The target is a ParB/Sulfiredoxin domain-containing protein from Pseudomonadota.

Target sequence: MSKPPKVTTRRADPLQDFYIDRDGHEYSVARLIDDARDLPVFDVPVAAIDLSGEIWSGSNMLELSFHIKKVIDADLNHPILLDWHGAIADGRHRVLKAIVTGQRTIKARRIQWKVTPCRKAGDGA

Starting minibinder sequence: SNEENQEMIAIFSELKSAAESLYALISKRISELLKESGGEVTKEVKELMKLRAQVKEMIEMIESQMEFYRNS

Folding the sequences together gives this model.
């Protein structure tokens, strides 16, 4: 029986959370949330949310084990954040909760302009 | 240290409880959708079954981590 991998106890640190868009550009989630703070909130059909990208970073479900409690504790009254293409920039735990609880809509804000990335795709290639 | 191990066991115990709650929510949603479809396993049900299986694997991994820290 092999030794299980050591699990890192990670405190919430929003400055370490990054969103990677469909072009591979990286964005600070904290900066995106701050930029969007005054944007209107609207209801979006859950079926209309662009799920073509990964719901969880890295591999679709690999990281869920570290964030399961966030899904259970997610507050669906807090709007998710959509990017300029309608992809989820923040709020994947809330979207998952909405799906598993059968919600038809979810509250969202949407950044309609292309934000300057923290790191462009290919800069470390 | 025993104090660090106890902290890790407590963290994983809370994660296990949350994972079991998520497993139950998914199971309830699958049951609701199957009733609505008259027993047909739709695409939505298939995706939920996959998610539930992943949550089950995560529960097993959490249990393994707790056992590791109990025996350390």

Every structure and every effect on binding described here comes from computation rather than experiment.

## Step 1: L48->P + F68->H

Both mutations fall in the binder's second helix, where L48 grazes target I99 and V100, and F68 rests on target K3 and P4. The pair is predicted to impair binding, so the starting design remains the template. No reliable bound arrangement emerges. Proline may disrupt the helix, but its effect cannot be separated from the histidine's.

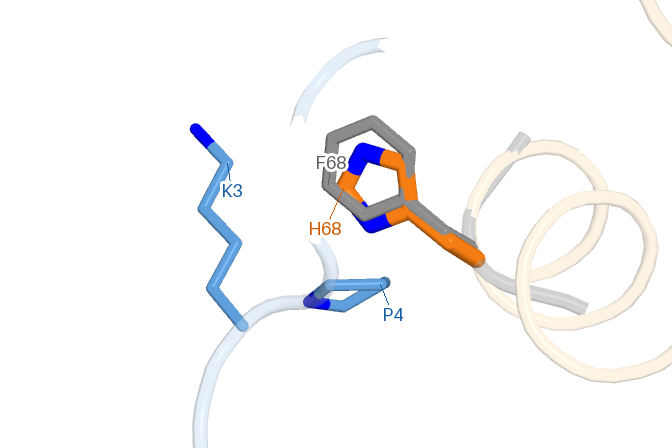
F68->H is overlaid on the template's pose near target K3 and P4, with the old side chain gray, the new one orange and target residues blue. Throughout, dashed lines are the polar contacts of just the one model drawn; the description keeps to bonds found in a majority of the models.

## Step 2: A18->W

A18, in the binder's first helix, lies against target K69. With tryptophan here, the variant scores below the template. The model cannot place it with confidence, perhaps because so large a ring does not fit where a methyl group does.

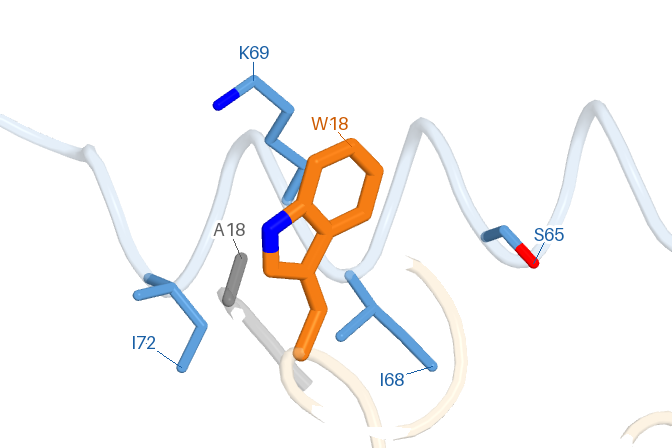
A18->W is shown with target S65, I68, K69 and I72.

## Step 3: Q54->L + M61->F

On helix 2, binder Q54 only brushes target M61, and the binder's own M61 just reaches target S65. Computed binding goes up sharply, and this variant becomes the template. L54 now meets target L64, while F61 lies on target M61 and L62. The added hydrophobic packing probably outweighs a lost hydrogen bond from binder Q65 to the backbone of target P5, though neither mutation can be credited alone.

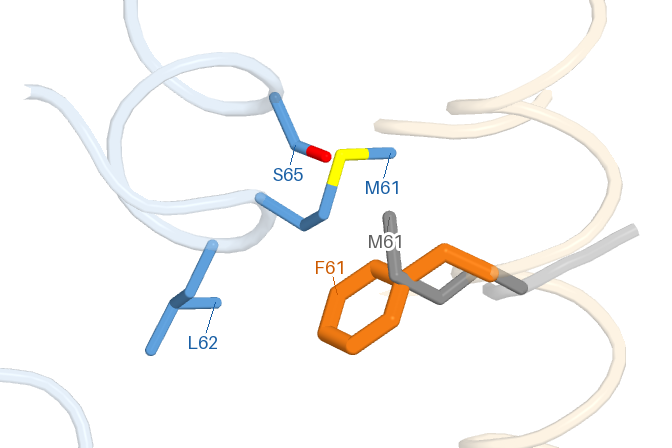
Binder M61->F appears beside target M61, L62 and S65.

## Step 4: R29->T + M58->W

R29 on helix 1 touches target V100 and G102, and M58 on helix 2 sits among target M61, L64 and I68. The variant is far inferior by the score and is dropped. Its placement on the target is uncertain. Threonine may be too short to keep arginine's contacts, tryptophan may crowd the target helix, or both.

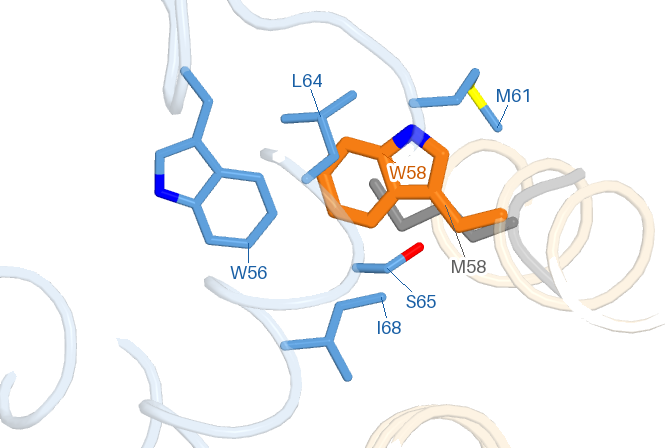
M58->W is overlaid on the template's pose among target W56, M61, L64, S65 and I68.

## Step 5: A19->T

A19 on helix 1 faces target I68. The modelled interaction gets much weaker, so alanine stays. Threonine still touches I68, but binder V55 loses its contact with that same target residue. A branched, partly polar side chain plausibly disturbs the close fit of both binder helices around it.

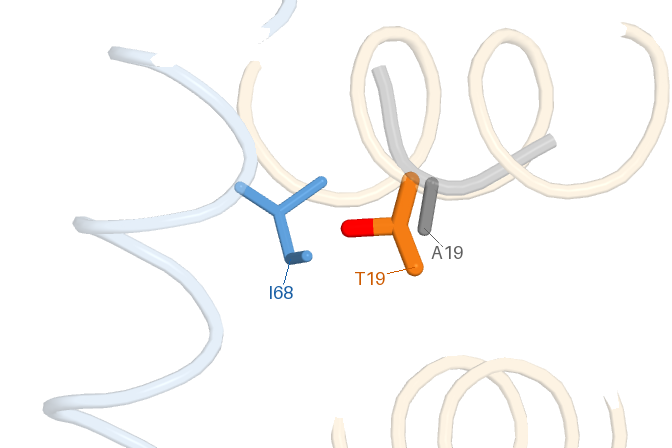
A19->T is drawn against target I68.

## Step 6: I62->N

I62 on helix 2 presses a hydrocarbon side chain against target S65. The mutation is predicted to improve binding and joins the template. N62 forms a hydrogen bond with S65, suggesting that an amide suits this polar spot better. Elsewhere, binder L51 gains contact with target W56, and binder A18 loses contact with target I72.

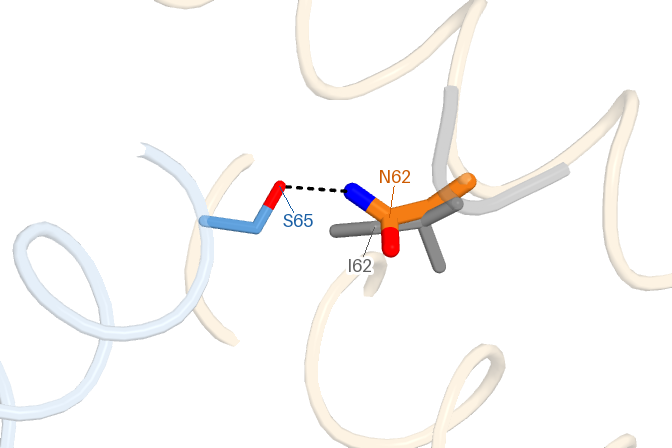
I62->N is shown next to target S65.

## Step 7: M8->W

M8, early in helix 1, touches target V7. Computed binding hardly moves, and the template is kept. Tryptophan reaches target P5 as well as V7, but binder F12 loses its own contact with V7, so gain and loss may cancel.

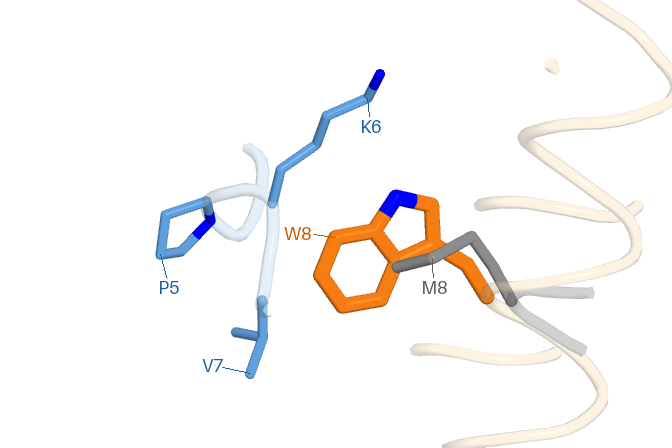
M8->W appears with target P5, K6 and V7.

## Step 8: F68->R + S72->F

F68, late in helix 2, lies against target M1 and P4, while S72 in the binder's tail has no consistent partner. The pair scores about level with the template and is not retained. R68 contacts target P4 and P5, and F72 contacts target K3 and P4. Rearranging contacts with the target's N-terminal stretch seems to offer little.

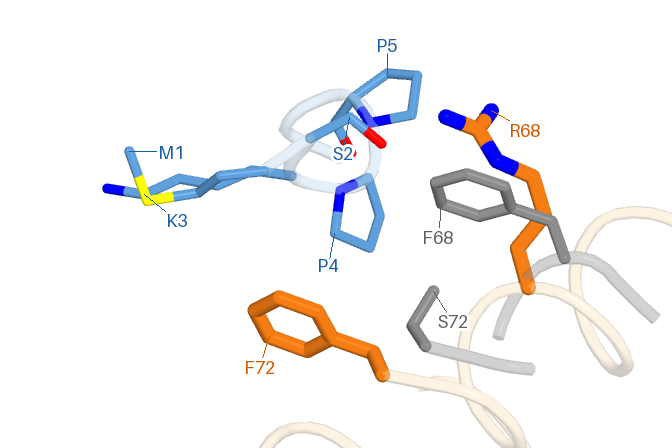
F68->R + S72->F is shown along target M1 through P5.

## Step 9: S21->K

S21 on helix 1 contacts target I72. The modelled interaction is essentially unchanged, so serine stays. Lysine keeps the I72 contact, probably through its flexible hydrocarbon stem. Meanwhile, binder L51 trades target W56 for L96, and binder I11 separates from target T9.

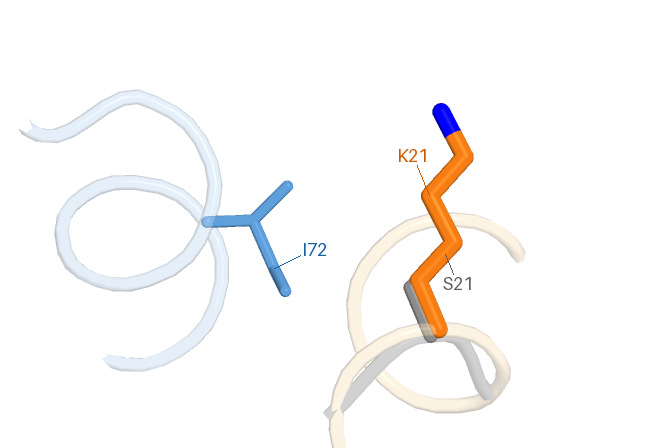
S21->K is drawn beside target I72.

## Step 10: L51->E + V55->L

On helix 2, L51 leans on target W56 and V55 on target I68. The variant scores far below the template and is discarded. The model finds no dependable way to seat it. A charge among hydrophobic residues could be costly, as could a larger side chain against I68, and this step does not distinguish the two.

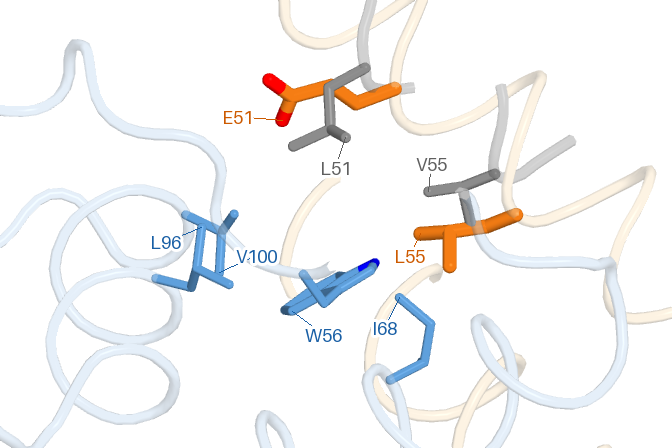
L51->E + V55->L appears with target W56, I68, L96 and V100.

## Step 11: E57->K

E57 on helix 2 makes only glancing contact with target M61. Reversing its charge has almost no predicted effect on binding, and the template stands. Lysine is just as peripheral, which suggests that charge matters little here. Elsewhere, binder F68 picks up target K3.

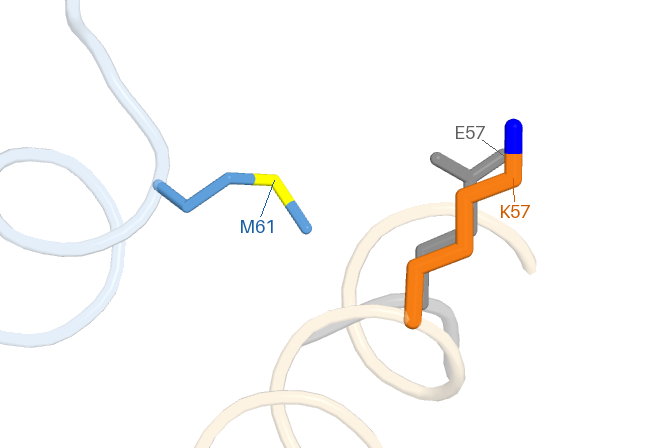
E57->K is shown near target M61.

## Step 12: I11->E

I11 on helix 1 rests against target T9. The variant is comparable by the score and is not carried forward. Glutamate keeps that contact, while binder L51 gains target L96 and binder M8 loses target V7. Position 11 apparently does not need a hydrophobic side chain.

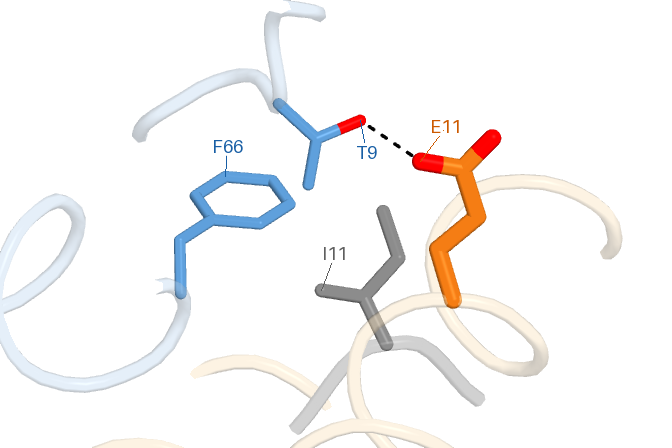
I11->E is drawn with target T9 and F66.

## Step 13: A18->F

A18 on helix 1 still sits against target K69. Computed binding goes down, and the template keeps alanine. Phenylalanine touches target K69, I72 and D73, but binder M8 and F12 lose target V7, and binder I11 loses target T9. Together with the tryptophan result, this suggests that bulk here displaces helix 1. Extra local contacts can come at the expense of the wider interface.

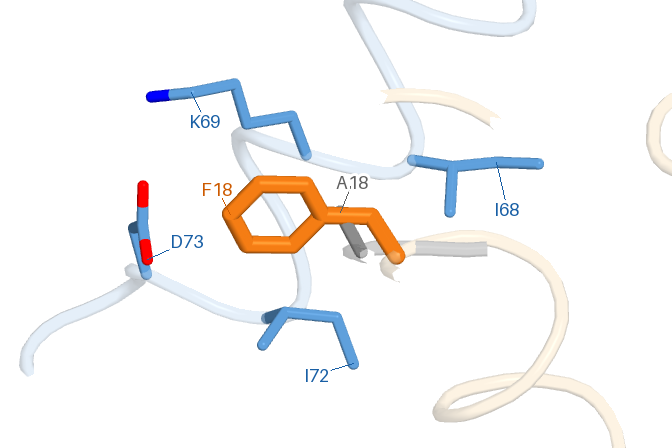
A18->F appears among target I68, K69, I72 and D73.

## Step 14: S21->Y

Binder S21, the neighbor of target I72, now receives an aromatic side chain. This is predicted to impair binding severely, and the mutation is rejected. Tyrosine still touches I72, and binder I11 loses target T9. Both are also true with the tolerated lysine, so the contacts do not explain the drop. A rigid ring may be harder to accommodate than a flexible chain.

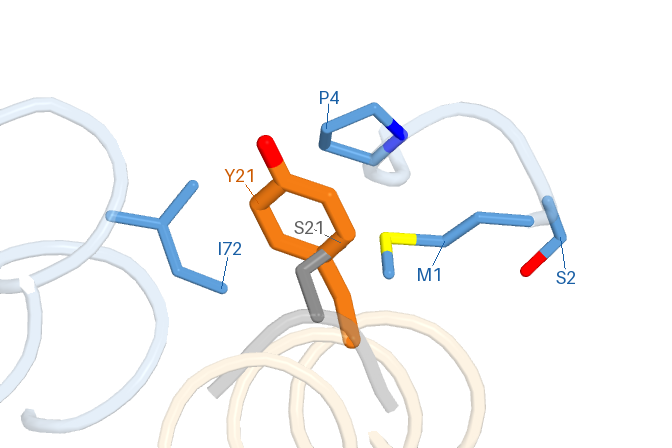
S21->Y is shown with target M1, S2, P4 and I72.

## Step 15: F12->L

F12 on helix 1 spans target V7 and L62. Computed binding stays about the same, and the template is unchanged. Leucine makes no lasting contact with the target, implying that the ring's contacts contribute little.

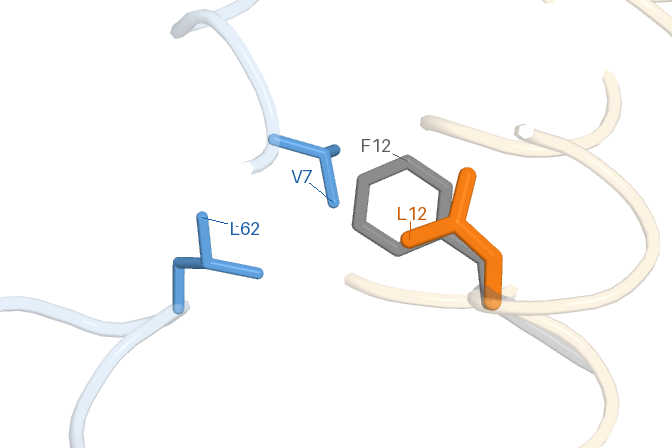
F12->L is drawn near target V7 and L62.

## Step 16: M58->H

Binder M58 nestles against target M61, L64 and I68. The histidine variant scores on a par with the template and is not adopted. It keeps those contacts and adds hydrogen bonds to target S65 and the backbone of target M61. However, binder V55 loses target I68, which may offset the polar gains.

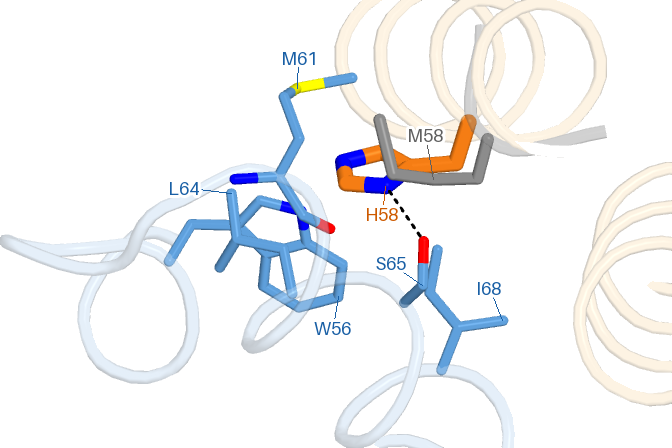
M58->H appears with target W56, M61, L64, S65 and I68.

## Step 17: L51->S

L51 on helix 2 contacts W56 in a target loop. The modelled interaction gets weaker, so leucine stays. Serine finds no stable partner. Binder M8, R29 and F68 also lose target V7, V100 and P4, respectively, although binder M58 gains target S65. Position 51 probably needs hydrophobic bulk, a reading that also fits the earlier glutamate-containing pair.

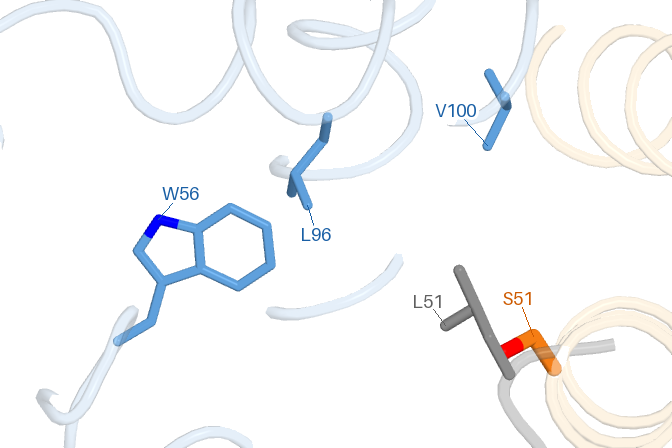
L51->S is shown beside target W56, L96 and V100.

## Step 18: M58->N

Binder M58, in contact with target M61, L64 and I68, is exchanged for a small amide. The variant is superior by the score and becomes the template. N58 keeps those neighbors, fits against target S65, and hydrogen bonds to both S65 and the backbone of target M61. Binder L51 gains target L96 and binder L54 gains target L64, while binder I11 loses target T9.

Histidine bonds to the same partners, but asparagine does so without costing binder V55 its contact. The likely advantage is a polar group compact enough to preserve the surrounding packing.

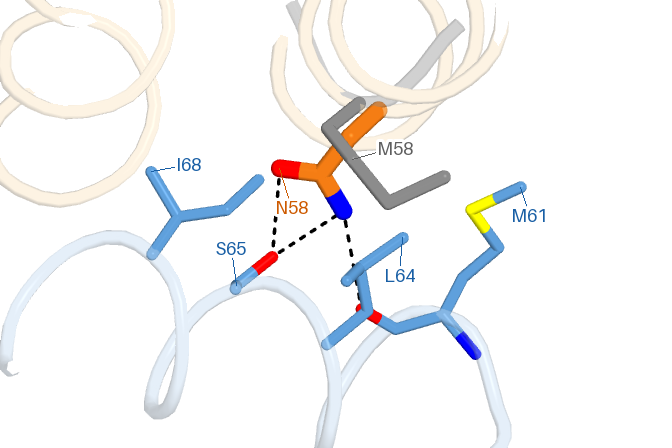
M58->N is drawn among target M61, L64, S65 and I68.

## What the target favors

The best design carries Q54->L + M58->N + M61->F + I62->N. It scores far above the start, and its interface is modelled with confidence.

Final sequence: SNEENQEMIAIFSELKSAAESLYALISKRISELLKESGGEVTKEVKELMKLRALVKENIEFNESQMEFYRNS

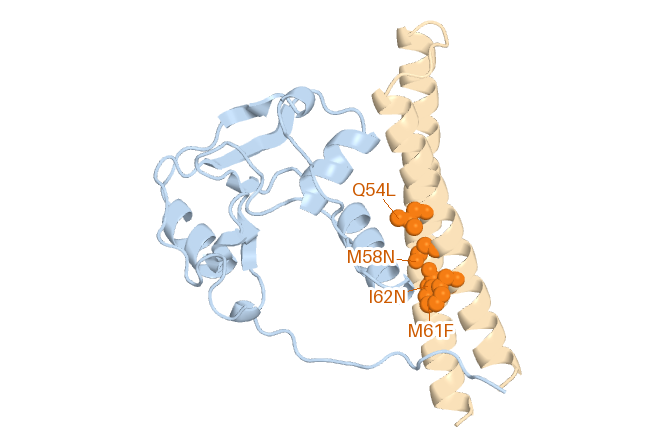
The final complex is shown with the target pale blue, the binder pale orange and side chains that differ from the start as orange spheres.

The predictions favor hydrophobic packing around a small polar center. On binder helix 2, L51, L54, V55 and F61 cover target W56, M61, L62, L64, I68 and L96, with the benefit of L54 and F61 seen only as a pair. Asparagines at binder positions 58 and 62 supply hydrogen bonds to target S65, and N58 also reaches the target backbone.

On binder helix 1, the predictions favor alanine at 18 and 19, against target K69 and I68. Binder L15, L22, L25, I26 and R29 extend the packing, and binder E14 forms a salt bridge with target K69, although none of these is tested alone. Changes at binder positions 8, 11, 12 and 57, or at 68 and 72 together, make little computed difference.

The predictions argue against aromatic rings at binder positions 18 and 21, threonine at 19 and serine at 51. Proline at 48, glutamate at 51 and tryptophan at 58 are also suspect, but each appears only alongside another mutation.